# An antibody Fv against a response regulatory domain

The starting design is an antibody Fv set against helices and loops of a response regulatory domain-containing protein from the PVC group.

Target: MNEKILIIDDDIDVIEATKVVLGTKGYQVFSAVNKQEGFERVEGVVPDLIIMDVMMERMNDGIDLTRKLKQDSRYQRIPILMLTAVGQVTGFKFHVGEDDNFWLPVDDYCTKPLSLEVLLSKVEKLLHSAGKK

Starting design: VH: DVQLQESGPSLVKPSQTLSLTCSVTGDPRLVDYLSWIRKFPGNRLEYMGYVSYSGKTNYNPSLKSRISITRDTSKNQYYLDLNSVTTEDTATYYCANLPLFYWGQGTLVTVSA VL: DIVLTQSPATLSVTPGNSVSLSCRASQSVKDYLHWYQQKSHESPRLLIKAASYRASGIPSRFSGSGSGTDFTLSINSVETEDFGMYFCQQGYDYPLTFGGGTKLEIK

This is the structural model for those sequences.
């Protein structure tokens, strides 16, 4: 498997743990620590999946970048797995599916604190679904 | 589901430290970031700052080094300390999550000699 | 700091009529603009999040519109329970800031 995964998260420990787990499955793993670097890496790598933290340097950085990518015809099909707190999920309406009444269209989410097993399972599911499209 | 409740003294003398507690009941995971907001007489609202689940803080520059927001994870409690208060710090104080969708009931603190 | 200017400061309305409340930001806040209602002796109640999305349990007579710097809260067919203060708040950048409020009162 040659799938490229980009992790955008300002928590170095999350990045390194995720790289180890995904690397054992043969994925090529790239990282960025803020919104600016995140977008530059999307452009340079064109990943097959993005793991996106909601809050980085600014309150809305993950949300802003997700919206920017989903509005860009070059990148809008790249699946985004959002890392979020439970309160953010219940306070924001995350879109999983075709319902247009949600504020943020994401492909799936993982709640913090992360289970790396759950993360890996969701990554595999999203990559499989994107491969069929 | 989460409930937030402020508690502390209703009267503080000038130059003292105002200390308040926000108690979180229900699902504490719904409050990753806890903010304090105050409402002055005349209906002006001011965002004071937050503390995150990891202990990181962000404070309104208008409060500079007077403010401290802390947490005790074992008690699901969050604390506001505001040093060197004056009568201009008289306000109703609220705790809320970030992005401010869930608010406590508020507690009025009067600063008076 | 991002300044939010609400107008009018007071709006008198007969129940059953419709009103619009204005919030203008000193710079673009994209759609990170939220609306709250606050009645006497109560905490703020979230009405509209992200400019146009009604919060859970908010009646459909409330709606929000706008983006960037100009935002509107509309209340169709005002009911007696709607009287009170209305605040806008930007969630775009720290420090978070609030508008000065609009008082909605019975005419």
């Amino acid at each position: 498997m040659n799938e490229k995964i980009l992790i955008i998260d300002d928590d170095i420990d999350v990045i390194e743990a995720t790289k180890v787990v995904l690397g054992t499955k043969g994925y090529q793993v790239f990282s960025a620590v803020n919104k600016q670097e995140g977008f530059e890496r999307v452009e340079g790598v064109v990943p097959d999946l993005i793991i996106m933290d909601v809050m980085m340097e600014r309150m809305n950085d993950g949300i802003d970048l997700t919206r920017k990518l989903k509005q860009d015809s070059r990148y809008q099909r790249i699946p985004i797995l959002m890392l979020t707190a439970v309160g953010q999920v219940t306070g924001f309406k995350f879109h999983v599916g075709e319902d247009d009444n949600f504020w943020l269209p994401v492909d799936d989410y993982c709640t913090k604190p992360l289970s790396l097993e759950v993360l890996l399972s969701k990554v595999e599911k999203l990559l499989h679904s994107a491969g069929k499209k | 589901d989460v409930q937030l409740q402020e508690s502390g003294p209703s009267l503080v003398k000038p130059s003292q430290t105002l200390s308040l507690t926000c108690s979180v009941t229900g699902d504490p995971r719904l409050v990753d970031y806890l903010s304090w907001i105050r409402k002055f007489p005349g209906n002006r609202l001011e965002y004071m700052g937050y503390v995150s689940y990891s202990g990181k803080t962000n404070y309104n520059p208008s409060l500079k080094s007077r403010i401290s927001i802390t947490r005790d994870t074992s008690k699901n409690q969050y604390y506001l300390d505001l040093n060197s208060v004056t009568t201009e710090d008289t306000a109703t104080y609220y705790c809320a999550n970030l992005p401010l969708f869930y608010w406590g009931q508020g507690t009025l603190v009067t600063v008076s000699a | 700091d991002i300044v939010l200017t609400q107008s009018p400061a007071t709006l008198s309305v007969t129940p059953g009529n419709s009103v619009s409340l204005s919030c203008r930001a000193s710079q673009s806040v994209k759609d990170y603009l939220h609306w709250y209602q606050q009645k006497s002796h109560e905490s703020p109640r979230l009405l509209i999040k992200a400019a146009s999305y009604r919060a859970s349990g908010i009646p459909s007579r409330f709606s929000g519109s706008g983006s960037g710097t100009d935002f509107t809260l509309s209340i169709n067919s005002v009911e007696t329970e709607d009287f009170g203060m209305y605040f806008c708040q930007q969630g775009y950048d720290y420090p978070l800031t609030f508008g000065g409020g609009t008082k909605l009162e019975i005419k």

Binder residues are marked HC (heavy chain) or LC (light chain) and numbered sequentially along each chain. Unmarked residues belong to the target. Every structure and binding outcome here is computed, and nothing has been measured.

The HC covers Met55, Met59, Ala85, Val86 and Phe92. The LC lies against Asn60, Ile63 and Trp103, with salt bridges to Arg58, Asp64 and Arg67. Each trial modifies the reference, meaning the best design so far.

## Trial 1: HC R29K + HC P99Y + LC Y94F

HC Arg29 touches Val86, HC Pro99 touches Phe92, and LC Tyr94 touches Met59. The variant is predicted to outperform the reference and replaces it.

The pose shifts, and HC Lys29 has no steady contact. HC Tyr99 spans Met59 and Phe92, while LC Phe94 reaches Met55 as well as Met59. Fuller aromatic coverage of the methionines may explain the gain.

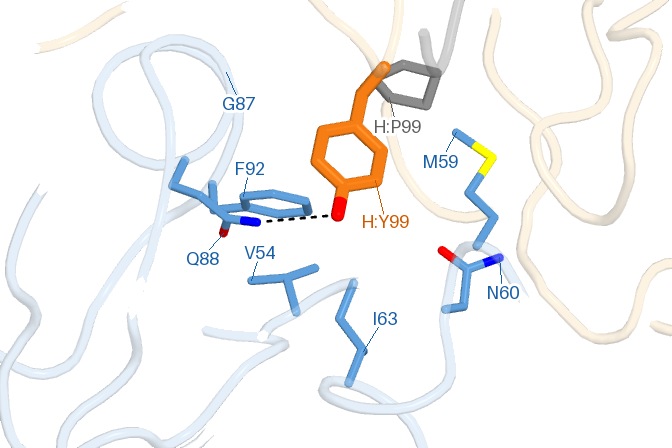
HC P99Y near Met59, Gln88 and Phe92, with the old side chain gray, the new one orange and target residues blue. Dashes in these pictures mark polar contacts in a single prediction; some don't hold up in repeat predictions, and the text doesn't count them.

## Trial 2: HC V31P + HC Y33R + LC D93G

HC Val31 has no steady contact, HC Tyr33 rests on Met55, and LC Asp93 pairs with Arg58. Predicted affinity is far lower than the reference's.

No reliable pose emerges. Losing a ring and a salt bridge could be responsible, as could proline's constraint on the loop.

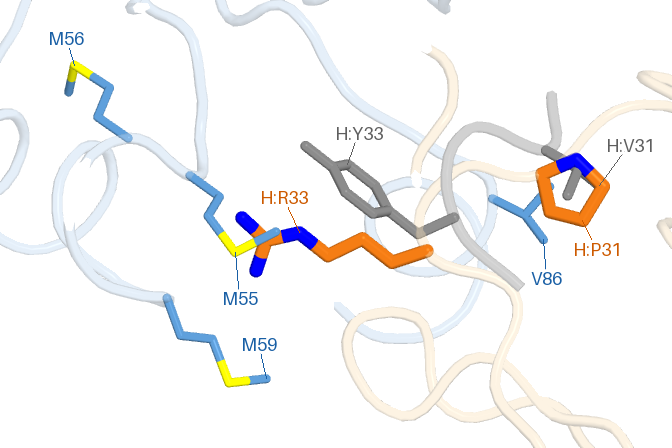
HC Y33R + HC V31P laid onto the earlier design's pose, near Met55, Met59 and Val86.

## Trial 3: HC L30Y + HC N97R + LC K49R + LC Y53F

HC Leu30 grazes the Val86 region, HC Asn97 grazes Gly87, and LC Lys49 brushes Lys93 and Trp103. LC Tyr53 lies along Asn101, Phe102 and Trp103. The variant is expected to bind about as well as the reference, which stays.

HC Tyr30 reaches Thr111, and LC Arg49 hydrogen-bonds to the Asn101 backbone. However, LC Phe53 loses Phe102 and HC Tyr99 loses Phe92, so gains and losses may cancel.

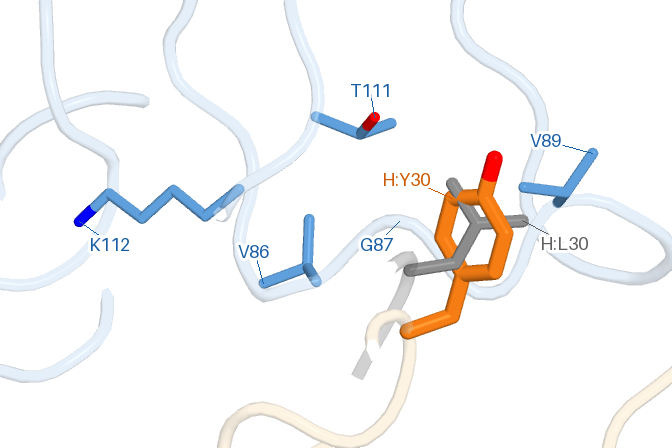
HC L30Y near Val86, Thr111 and Lys112.

## Trial 4: HC Y50F + LC Y53L + LC G91S + LC Y92E

HC Tyr50 touches Met55, and LC Tyr53 covers Asn101 through Trp103. LC Gly91 hydrogen-bonds through its backbone to Asn60, while LC Tyr92 skims Arg58 through Asn60. The variant outperforms the reference in the prediction and takes its place.

The pose shifts again. HC Phe50 keeps Met55, LC Leu53 keeps only Trp103, and LC Ser91 adds Met59. LC Glu92 forms a salt bridge with Arg58, plausibly outweighing repulsion from nearby Asp64, though no substitution is tested alone.

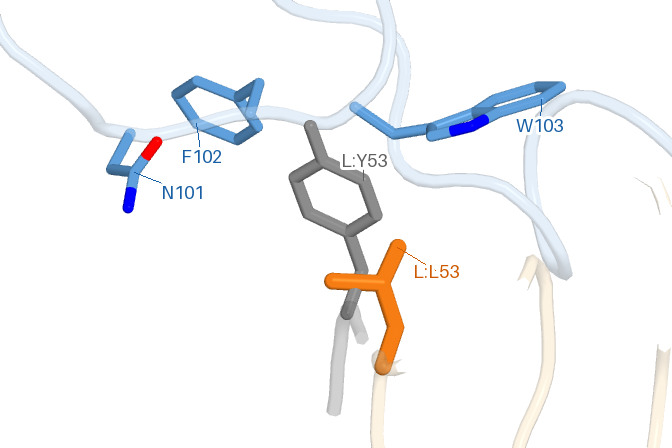
LC Y53L beside Asn101, Phe102 and Trp103.

## Trial 5: HC Y33R + HC Y102K + LC L53I

HC Tyr33 rests on Met55, HC Tyr102 grazes Thr90, and LC Leu53 touches Trp103. Computed affinity falls below the reference's.

LC Ile53 keeps Trp103, and HC Lys102 has no steady partner. HC Arg33 still reaches Met55 but brings positive charge near Lys112, a likely penalty.

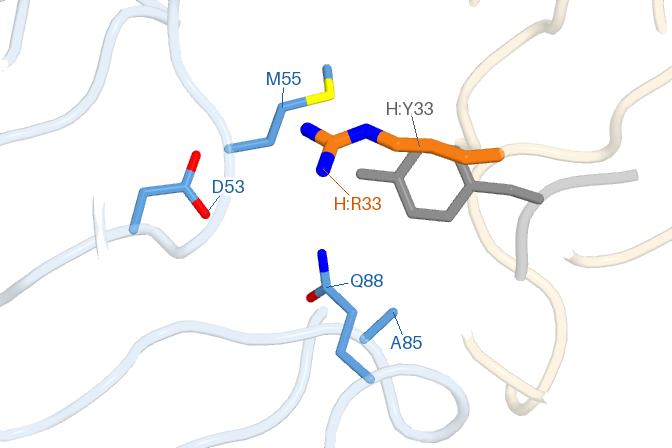
HC Y33R near Asp53, Met55 and Ala85.

## Trial 6: LC L96W

LC Leu96 makes only light contact with Met59. Next to the reference, the variant is predicted to bind far worse.

The indole presses against Met59, but HC Lys56 loses its salt bridge to Asp10 and HC Tyr99 loses Ala85. The bulky ring probably displaces its neighbors, so one closer contact costs others.

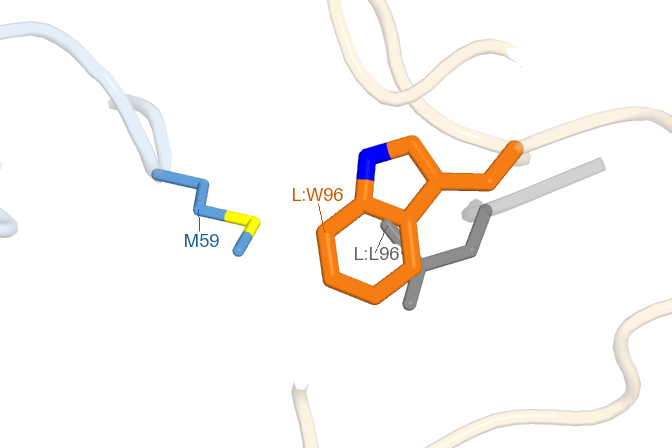
LC L96W beside Met59.

## Trial 7: HC Y99V + HC F101Q + LC Y32Q

HC Tyr99 contacts Met59, Ala85 and Gln88, and HC Phe101 covers Gly91 and Phe92. LC Tyr32 lies against Asn60, Ile63, Asp64 and Trp103, hydrogen-bonding to Asp64. The modelled variant underperforms the reference by a wide margin.

HC Val99 loses Ala85, HC Gln101 bonds to Thr90, and LC Gln32 retains only Asn60. The salt bridge from LC Asp31 to Arg67 also disappears. New hydrogen bonds apparently cannot replace three aromatic surfaces.

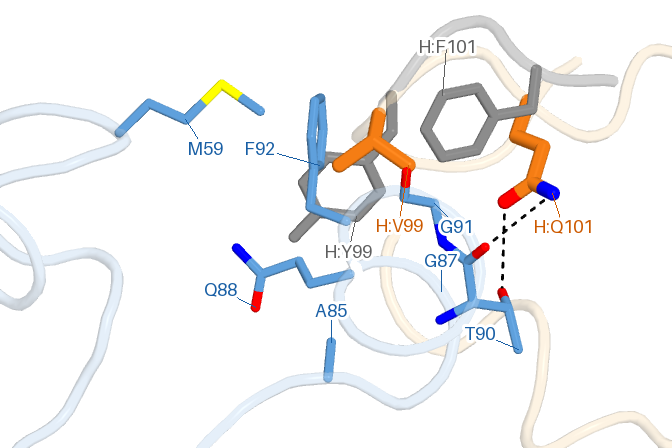
HC Y99V + HC F101Q near Met59, Gln88, Thr90 and Phe92.

## Trial 8: HC L30A + HC D32N + HC Y99D + LC F94E

HC Leu30 touches Val86, and HC Asp32 touches Ala85. HC Tyr99 and LC Phe94 both meet Met59, the latter also reaching Met55 and Arg58. Predicted affinity is much lower than the reference's.

HC Ala30 makes only glancing contacts, and HC Asn32 adds Gln88. HC Asp99 bonds to Gln88 but leaves Met59, which LC Glu94 merely brushes. Carboxylates are probably poor partners for this nonpolar patch.

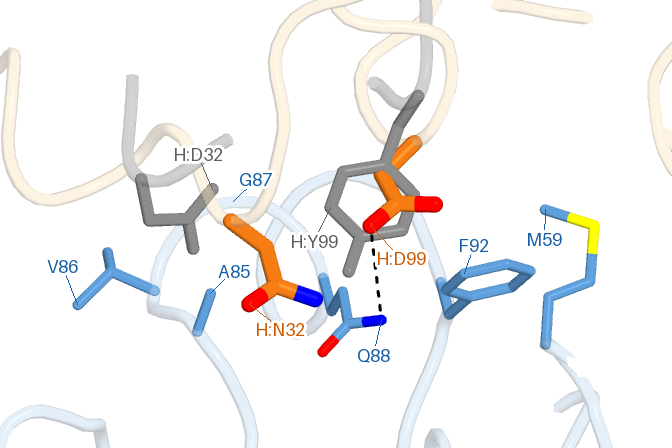
HC Y99D + HC D32N near Met59, Ala85 and Gln88.

## Trial 9: HC Y99N + HC F101D + LC K30S + LC L53Y

HC Tyr99 and HC Phe101 cover Met59 and Phe92 respectively. LC Lys30 pairs with Asp64, and LC Leu53 touches Trp103. The variant is expected to bind worse than the reference.

HC Asn99, HC Asp101 and LC Ser30 scarcely reach the target. LC Tyr53 regains Asn101 and Phe102, seemingly too little to offset two lost rings and a salt bridge.

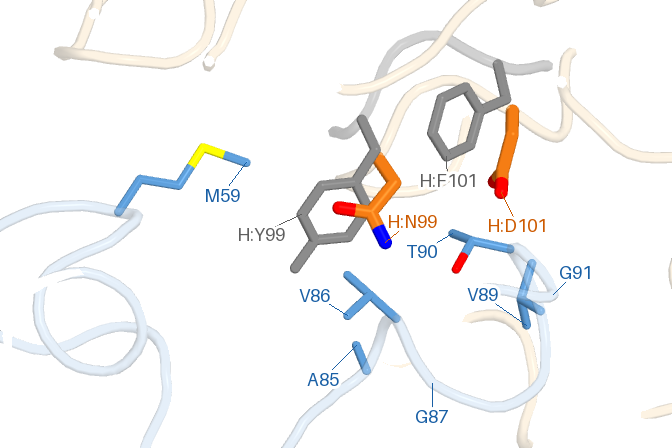
HC Y99N + HC F101D near Met59, Thr90 and Gly91.

## Trial 10: HC Y53I + LC Y32Q + LC L96Y

HC Tyr53 has no steady contact, LC Tyr32 spans Asn60, Ile63, Asp64 and Trp103, and LC Leu96 grazes Met59. The variant is computed to fall far short of the reference.

Its pose is too uncertain to interpret. Earlier trials cast suspicion on glutamine at LC 32 and a large ring at LC 96.

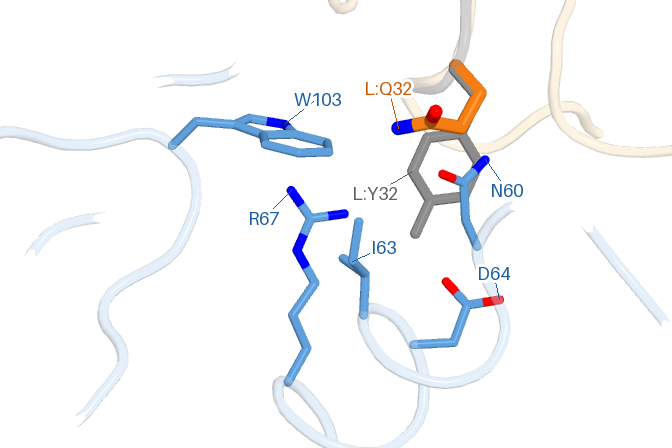
LC Y32Q laid onto the earlier design's pose, near Asn60, Ile63, Asp64 and Trp103.

## Trial 11: HC Y102F + LC D31A + LC Y32F + LC H34L

HC Tyr102 grazes Thr90, and LC Asp31 bonds to Arg67 and Trp103. LC Tyr32 hydrogen-bonds to Asp64, and LC His34 touches Phe92. Modelled affinity is lower than the reference's.

LC Phe32 preserves the ring's packing but lacks the hydroxyl, and the other new residues make no steady contact. The missing polar bonds probably contribute.

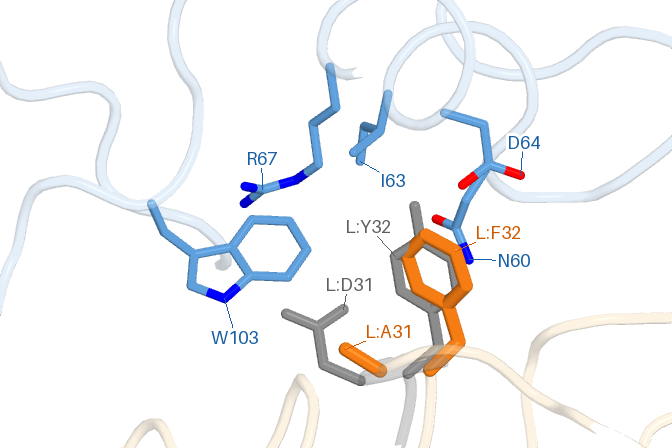
LC Y32F + LC D31A near Asp64, Arg67 and Trp103.

## Trial 12: HC L100G

HC Leu100, in CDR-H3, has no steady target contact. The variant is predicted to bind better and becomes the reference.

HC Gly100 has no steady contact either, so contacts do not explain the gain. Glycine may let the loop settle more comfortably.

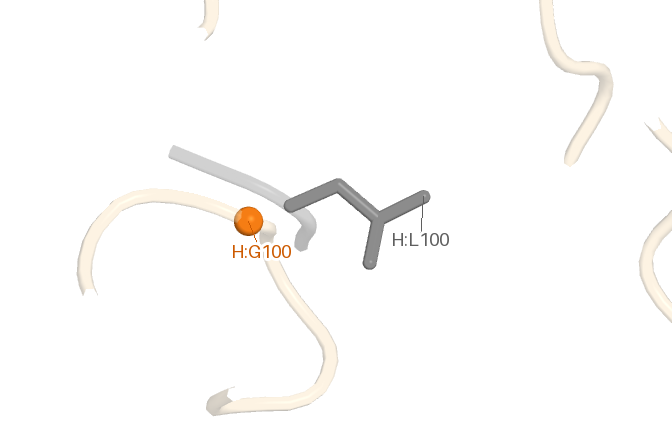
HC L100G, with no target residue close enough to draw.

## Trial 13: HC L98Q + HC Y99G + LC Y32F + LC A50L

HC Leu98 and HC Tyr99 touch Met59. LC Tyr32 now hydrogen-bonds to both Asp64 and Arg67, and LC Ala50 meets Phe92 and Trp103. The variant greatly underperforms the reference in the prediction.

HC Gln98 keeps Met59, but HC Gly99 only skims Gly87. LC Phe32 loses both hydrogen bonds and Trp103, while LC Leu50 loses Phe92. Weakening both chains' contacts together likely explains the drop.

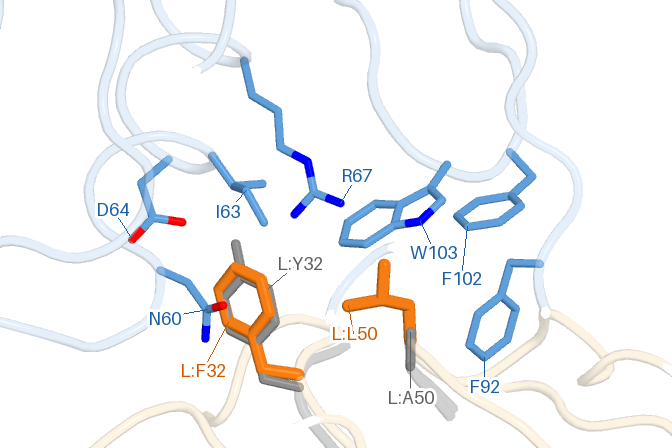
LC Y32F + LC A50L near Asp64, Arg67, Phe92 and Trp103.

## Trial 14: LC S91N

LC Ser91 hydrogen-bonds through its backbone to Asn60. Predicted affinity is similar to that of the reference, which is retained.

LC Asn91 keeps that bond, adds another to Asn60 and touches Met59. The cost of taking an amide out of water may offset these additions.

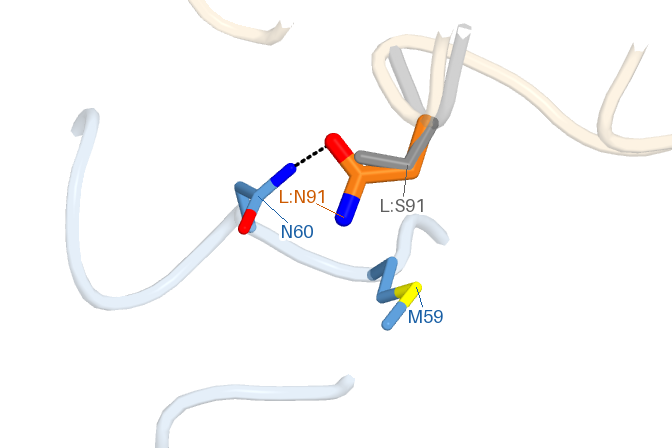
LC S91N beside Met59 and Asn60.

## The final design

The best design comes from trial 12 and carries HC R29K + HC Y50F + HC P99Y + HC L100G + LC Y53L + LC G91S + LC Y92E + LC Y94F. It is predicted to bind far better than the start, with a confidently modelled interface.

Final design: VH: DVQLQESGPSLVKPSQTLSLTCSVTGDPKLVDYLSWIRKFPGNRLEYMGFVSYSGKTNYNPSLKSRISITRDTSKNQYYLDLNSVTTEDTATYYCANLYGFYWGQGTLVTVSA VL: DIVLTQSPATLSVTPGNSVSLSCRASQSVKDYLHWYQQKSHESPRLLIKAASLRASGIPSRFSGSGSGTDFTLSINSVETEDFGMYFCQQSEDFPLTFGGGTKLEIK

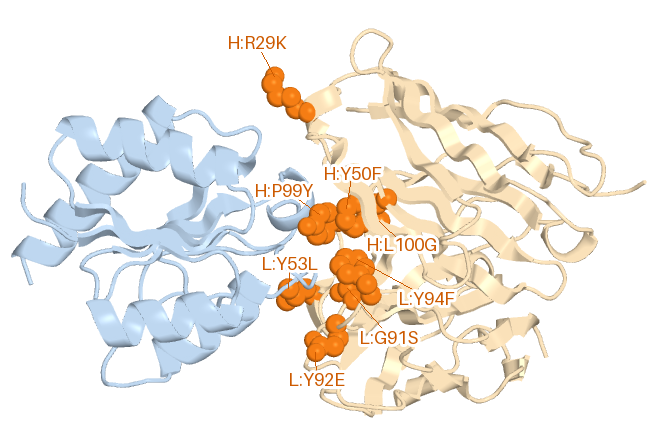
The whole final complex, with the target pale blue, the binder pale orange and side chains that differ from the start as orange spheres.

## What this target wants

The predictions favor nonpolar coverage of Met55 and Met59, with aromatics at HC 33, HC 50, HC 99 and LC 94 and leucines at HC 98 and LC 96. They also favor tyrosine at LC 32, whose ring meets Ile63 and Trp103 while its hydroxyl can bond to Asp64 and Arg67. LC Ala50 and LC Leu53 cover Phe92 and Trp103.

Complementary charges surround this core: HC Lys56 with Asp10, LC Lys30 with Asp64, LC Asp31 with Arg67, and LC Glu92 and LC Asp93 with Arg58. Glycine is preferred to leucine at HC 100, and LC 91 accepts serine or asparagine.

The predictions disfavor large rings at LC 96, arginine at HC 33, small or polar replacements at HC 99 and HC 101, and loss of the LC 32 tyrosine. Of these warnings, only tryptophan at LC 96 is tested alone, so the others are less certain.